Reading a nanobody interface on a bacterial Smr/MutS family protein

The binder covers a surface formed by the target's N-terminal stretch, a nearby loop and the helix that follows, where hydrophobic side chains lie among charged ones.

The target sequence is: MVPEPIELEINGTLDLHMFHPKEVKSVVLEYIEAALEKDVFDLRIVHGKGVGNLRRTVHSVLKSHPAVVSFKLGGAGGGSWGATLVRISPPDSSRSD

The starting nanobody is: QVQLQESGGGLVQAGGSLRLSCAVSGISASSYYAYWYRQAPGKQRELVAIIDTDDDTDYADSAKGRFTISRDNTKNTVYLQMDNLKPEDTAVYYCNAYFKLKIYWGQGTQVTVSS

Predicted complex (target, then binder):
Amino acid sequence: MVPEPIELEINGTLDLHMFHPKEVKSVVLEYIEAALEKDVFDLRIVHGKGVGNLRRTVHSVLKSHPAVVSFKLGGAGGGSWGATLVRISPPDSSRSD
Amino acid sequence: QVQLQESGGGLVQAGGSLRLSCAVSGISASSYYAYWYRQAPGKQRELVAIIDTDDDTDYADSAKGRFTISRDNTKNTVYLQMDNLKPEDTAVYYCNAYFKLKIYWGQGTQVTVSS
């Protein structure tokens, strides 16, 4: 009997609170790749508030990622400092925004 | 198909040691993050240890200094060495793996520490 794996849904929100800091870089990179494949270009990455290590790791990954157009800490409406809003663009993007 | 199989649990006296094994198949050695979780009756599952793809490790506070996670890449097997065991370590221990946006887990192995 094989236990059923837990698969992350590609709906635009990536909740990192279930992940250990060591795996966050891989999770973010892999999520962006999957999101591009499904034409999901606006992401919300939930990492927690304050001086948490997850926020620093997420922003470091996003700064160097070639598909990331821009990112910022989330605004009002639940998780402003606990989430980062990310805009990504496909490798062969035909749009300019 | 990814499969994780835990073994090595059992009954041990307080102060004793056990080594748990997690045989991994279906994913390449060194390509996944591996974890040990545990769950005691009536409690929430808690992280014990993690080993990343570069074999760097981290531990829960309750495990630091007593437990060691490691991986043998030639056997594709993850270990948890548990030393100086205490009755409060009694739990079902689960091996988990993260690979490519999926979290895989085994059925668990029981560890019982008697006083």

All structures and outcomes here are predictions from a modeled interface score, not measurements. Numbering runs sequentially along each chain rather than by an antibody scheme. Substitutions are always in the binder, and each mutant is made from and compared with the baseline, the best design so far.

What follows from Y to F at position 33, T to P at 57 and I to V at 103? In CDR1, Y33 lies against target K22, E23 and S26, hydrogen-bonding to S26 and the K22 backbone. T57 grazes target K22, while I103 touches target F19 and pairs its backbone with I6. The mutant is favored by the calculation and becomes the baseline. F33 keeps the packing without the hydrogen bonds, P57 stays peripheral, and V103 keeps only the backbone pairing. These contacts do not explain the gain.

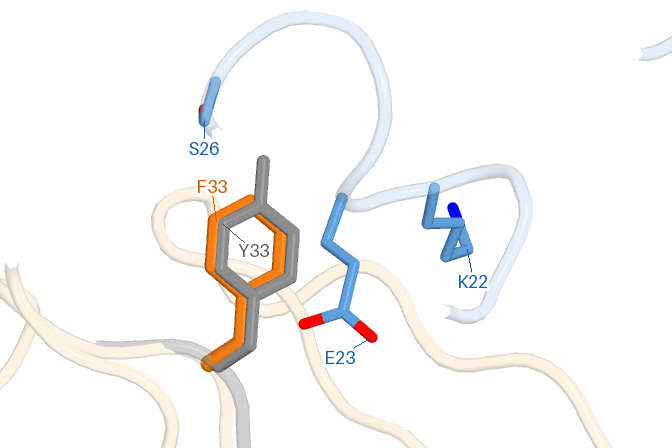
Y to F at position 33 beside target K22, E23 and S26, with the old side chain gray, the new one orange and target residues blue. Only one of the repeated predictions is pictured each time, with dashes for its possible hydrogen bonds; the text goes by what most predictions agree on, which may be fewer bonds.

How does the binder take P to E at position 57, K to Y at 102 and V to I at 103? P57 skims target K22, K102 rests on target E7, and V103 bonds to the target I6 backbone. The mutant is far inferior by the score, with no reliable placement. Since the starting design accommodates I103, suspicion falls on the other substitutions.

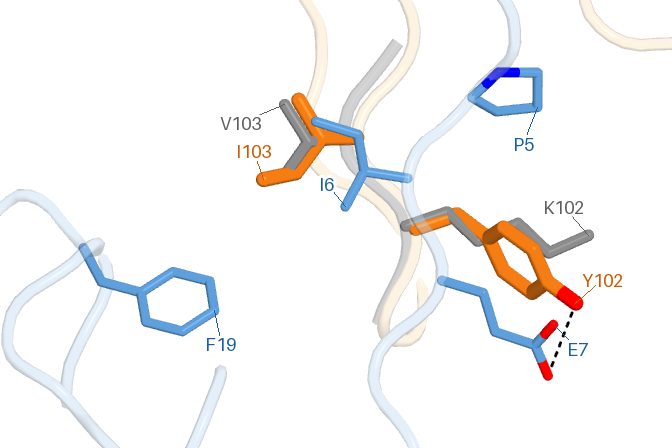
K to Y at position 102 and V to I at 103, near target P5, I6, E7 and F19.

What about F to Y at position 33 with V to I at 103? F33 covers target K22, E23 and S26, and V103 pairs with target I6. The score is about level, so the baseline stays. Y33 regains its hydrogen bonds, and I103 reaches target M18 and F19. This mutant differs from the start only by P57, suggesting that proline supplies the earlier gain, perhaps by stiffening the backbone.

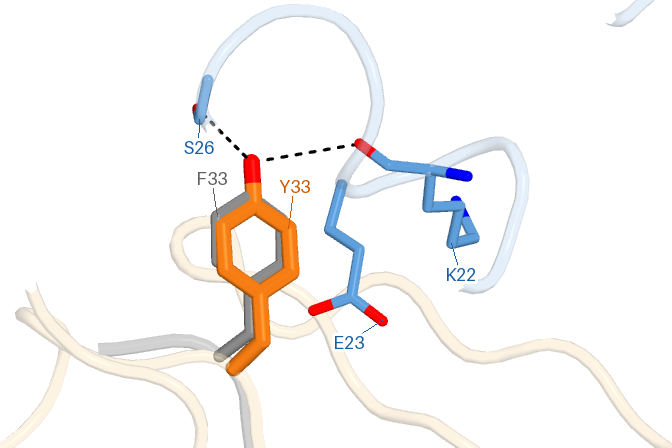
F to Y at position 33, beside target K22, E23 and S26.

Where do D to Q at position 58, Y to L at 98 and Y to H at 104 lead? D58 meets target H20 and K22, and Y104 meets target P5. In CDR3, Y98 lies against target F19, V27 and E30, hydrogen-bonding to E30. The calculation strongly disfavors the mutant and finds no dependable pose. Leucine lacks both the ring and the hydroxyl of Y98, a plausible cause, though not an isolated one.

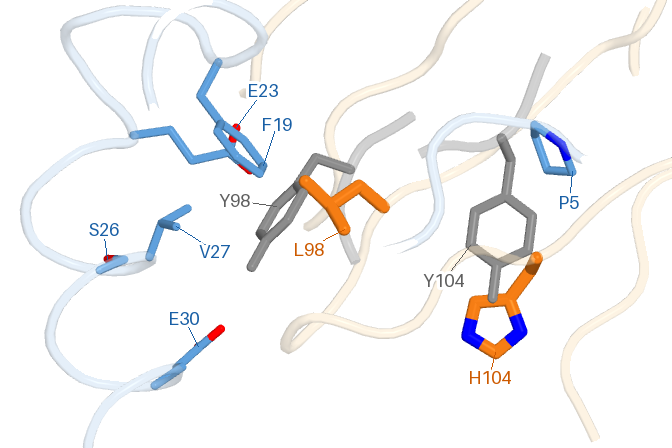
Y to L at position 98 and Y to H at 104, near target P5, F19, V27 and E30.

What happens with F to Y at position 33, D to S at 56 and L to Q at 101? F33 sits against target K22, E23 and S26, and D56 brushes K22. L101 nestles among target L8, E30 and Y31, its backbone bonded to L8. The mutant is far inferior by the score, and its position is uncertain. Y33 is tolerated earlier, so a polar glutamine in a largely hydrophobic niche, or the lost charge at 56, is likelier responsible.

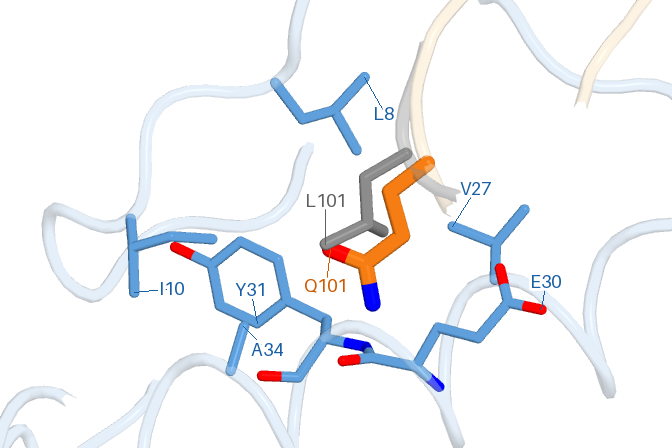
L to Q at position 101, laid onto the earlier design's pose, near target L8, E30 and Y31.

And L to W at position 101 with K to M at 102? The leucine adjoins target L8, E30 and Y31, and the lysine adjoins target E7. This pair is heavily disfavored by the calculation, with no credible docking. Tryptophan may be too bulky for the niche, although methionine could contribute.

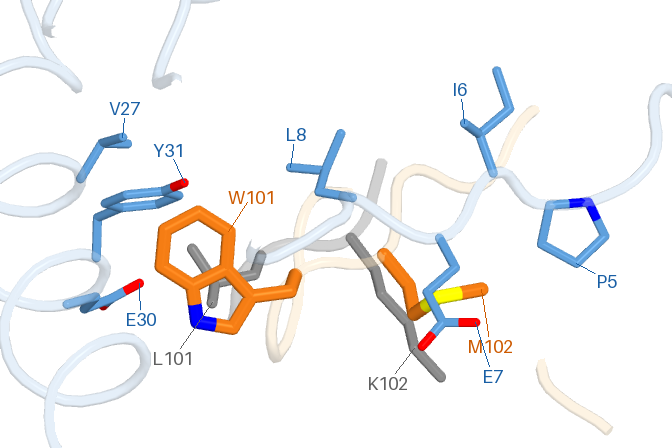
L to W at position 101 and K to M at 102, near target E7, L8, E30 and Y31.

What comes of S to T at position 31, K to R at 100 and K to V at 102? S31 has no lasting target contact, K100 just reaches target E30, and K102 leans on target E7. The mutant is superior by the score and is carried forward. R100 lies along target E30 and forms a salt bridge with E33, while Y98 loses its packing against E30. V102 still touches target E7, and T31 stays clear. Arginine's reach toward the acidic helix may help, as may valine's preference for an extended backbone.

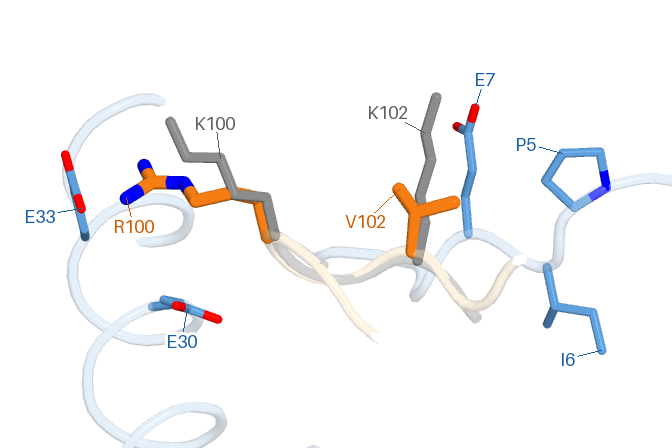
K to R at position 100 and K to V at 102, near target E7, E30 and E33.

How do I to V at position 50, D to Y at 56 and L to I at 101 fare? In CDR2, I50 touches target H20 and K22, and D56 skirts K22; L101 occupies the niche by target L8, E30 and Y31. The calculation disfavors the mutant. V50 loses target K22, and Y56 remains marginal. I101 keeps the backbone bond, but its side chain now meets target E7, E30 and A34. Neighboring contacts also rearrange, suggesting that even similar side chains can alter the fit.

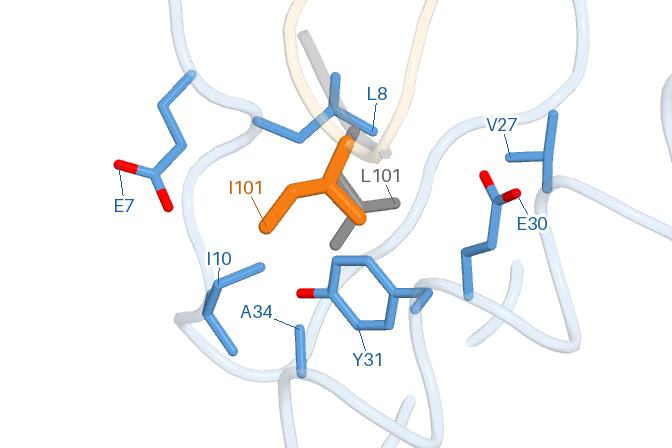
L to I at position 101, among target E7, L8, E30, Y31 and A34.

What of L to R at position 101 and V to Y at 102? L101 contacts target L8, E30 and Y31, with V102 against target E7. By the score the mutant is far inferior, and no trustworthy pose emerges. A charge in the leucine's niche may be costly, though Y102 also appears in an earlier disfavored mutant.

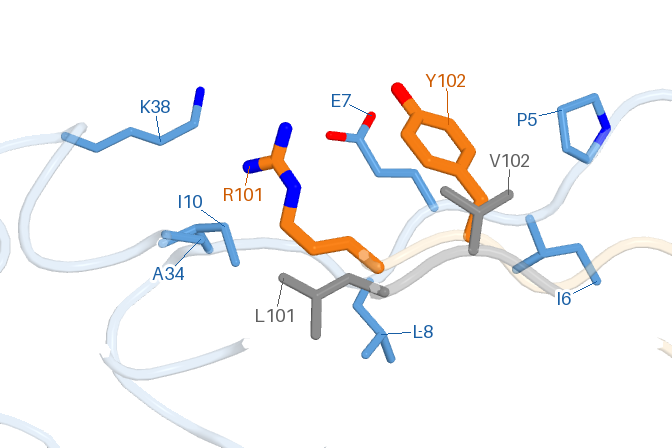
L to R at position 101 and V to Y at 102, near target E7, L8, I10 and A34.

What results from F to L at position 33 and D to G at 56? F33 spans target K22, E23 and S26, while D56 lies at the fringe of K22. The mutant is strongly disfavored by the calculation and cannot be placed reliably. Losing the flat ring or loosening CDR2 with glycine could each be responsible.

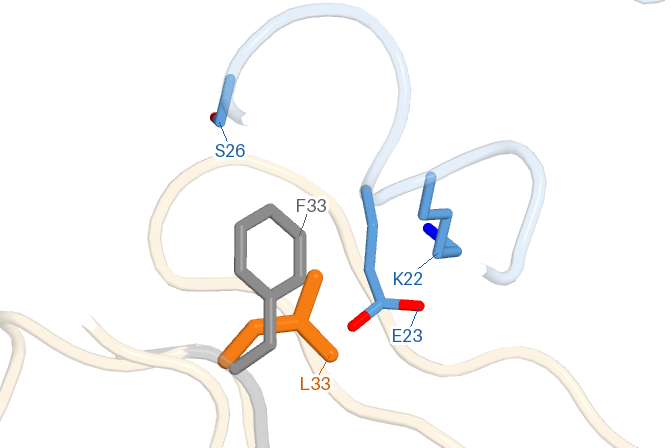
F to L at position 33, beside target K22, E23 and S26.

How does F to L at position 33 behave alongside Y to R at 98? The original rings cover target K22, E23 and S26, and target F19 and V27, respectively, with Y98 also bonded to E30. The mutant is far inferior by the score. L33 touches only target E23. R98 keeps F19 and V27 but trades the E30 bond for a salt bridge with E23. That ion pair apparently cannot make up for what the rings provide.

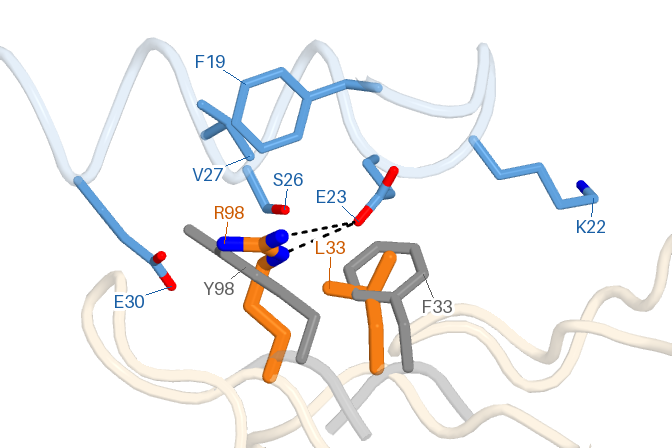
F to L at position 33 and Y to R at 98, near target F19, K22, E23, V27 and E30.

What do I to Y at position 50 and Y to F at 104 bring? I50 rests against target H20 and K22, and Y104 against target P5. The calculation disfavors this mutant by a wide margin. Both new residues keep those partners, but F33 loses target K22. Crowding by Y50 is possible, though the contacts explain little of so large a drop.

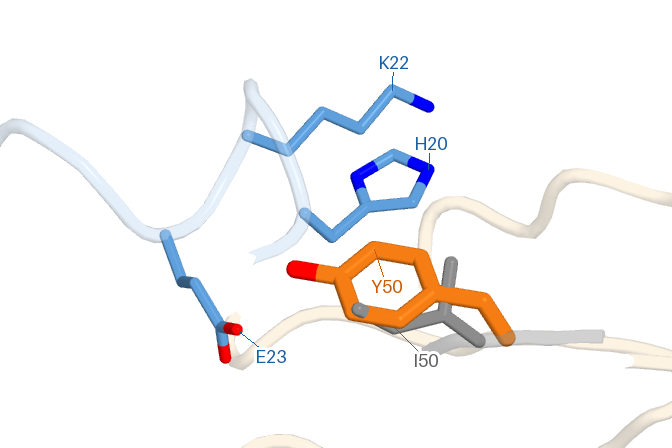
I to Y at position 50, beside target H20, K22 and E23.

How about D to L at position 52, Y to F at 98 and R to P at 100? D52 forms a salt bridge with target K22, Y98 hydrogen-bonds to target E30, and R100 pairs with target E33. The mutant is far inferior by the score, with no settled pose. Each substitution removes a polar partner for a target charge, and proline may also distort CDR3.

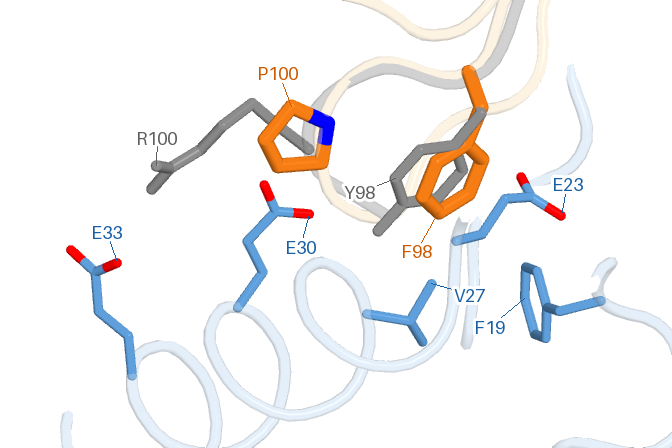
Y to F at position 98 and R to P at 100, laid onto the earlier design's pose, near target F19, E30 and E33.

Where does Y to K at position 35 with D to E at 56 leave the design? Y35 touches and hydrogen-bonds to target E23, and D56 grazes target K22. The mutant is strongly favored by the calculation and becomes the baseline. K35 forms a salt bridge with target E23 and a hydrogen bond to the M18 backbone. V103 now meets target M18 and F19, and Y98 again packs against E30. With E56 still peripheral, lysine is the likelier cause, though it is not tested alone.

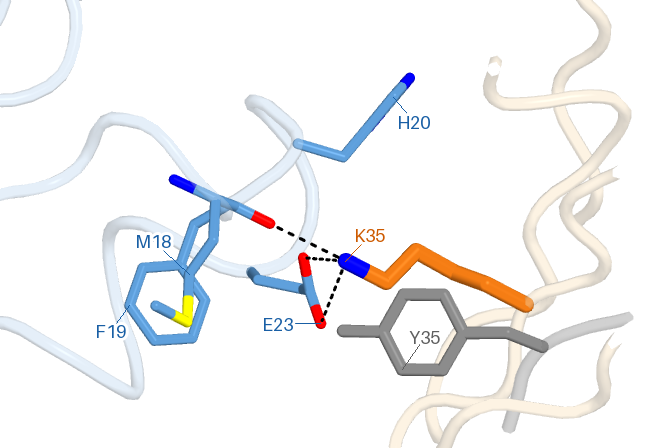
Y to K at position 35, near target M18, F19, H20 and E23.

What is the effect of F to Y at position 33, K to Y at 35 and E to D at 56? F33 lies over target K22, E23 and S26, K35 links target E23 and M18, and E56 skims K22. The mutant is far inferior by the score. Y33 restores its hydrogen bonds and D56 stays marginal, but Y35 offers target E23 only a neutral partner, and V103 loses target M18 and F19. This strengthens the case for lysine.

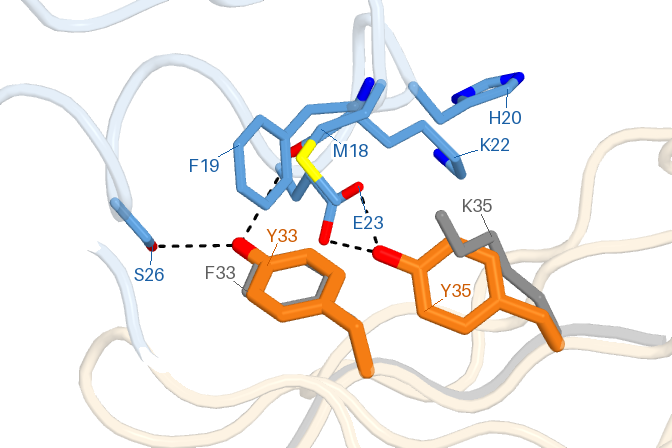
F to Y at position 33 and K to Y at 35, near target M18, K22, E23 and S26.

What follows K to S at position 35, Y to A at 98 and L to R at 101? K35 engages target E23 and M18, Y98 target F19, V27 and E30, and L101 target L8, E30 and Y31. The calculation sharply disfavors the mutant and yields no convincing pose. Disturbing these central positions together probably removes too much support.

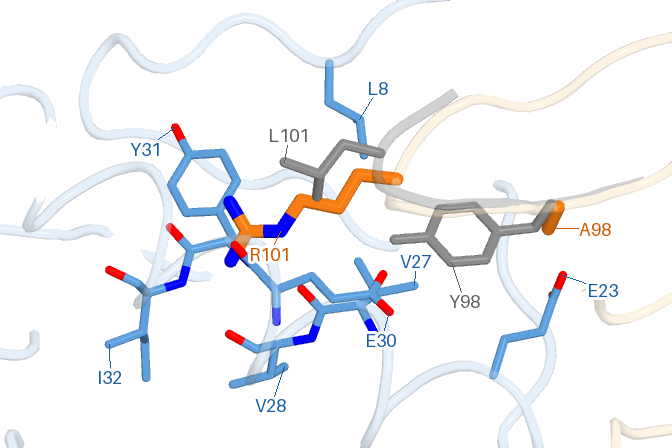
Y to A at position 98 and L to R at 101, laid onto the earlier design's pose, near target L8, V27, E30 and Y31.

The best design is therefore the mutant that introduces K35 and E56, also carrying T31, F33, P57, R100, V102 and V103. It is far superior to the start by the score, and its predicted interface is confident.

Its sequence is: QVQLQESGGGLVQAGGSLRLSCAVSGISASTYFAKWYRQAPGKQRELVAIIDTDDEPDYADSAKGRFTISRDNTKNTVYLQMDNLKPEDTAVYYCNAYFRLVVYWGQGTQVTVSS

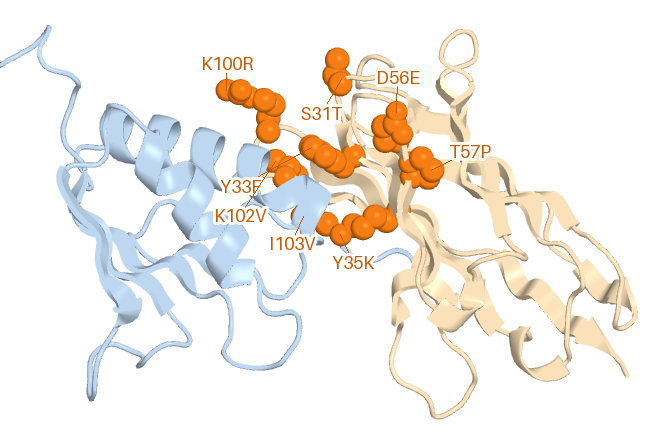
The final complex, with the target pale blue, the binder pale orange and side chains that differ from the start as orange spheres.

The predictions favor a binder that answers this target's charges: lysine at 35 for target E23, arginine at 100 for E30 and E33, and aspartate at 52 for K22. They favor an aromatic ring at 33 over target K22, E23 and S26, isoleucine at 50 beside H20, and tyrosine at 98 across F19, V27 and E30. CDR3 should keep its backbone pairing with target I6 and L8, with leucine at 101, valine at 102 and valine or isoleucine at 103. Proline at 57 also appears helpful.

The predictions argue against losing the ring at 33 or 98, placing tyrosine at 50 or 102, or making 101 polar, charged or bulky. Because every mutant combines substitutions, these preferences remain inferences.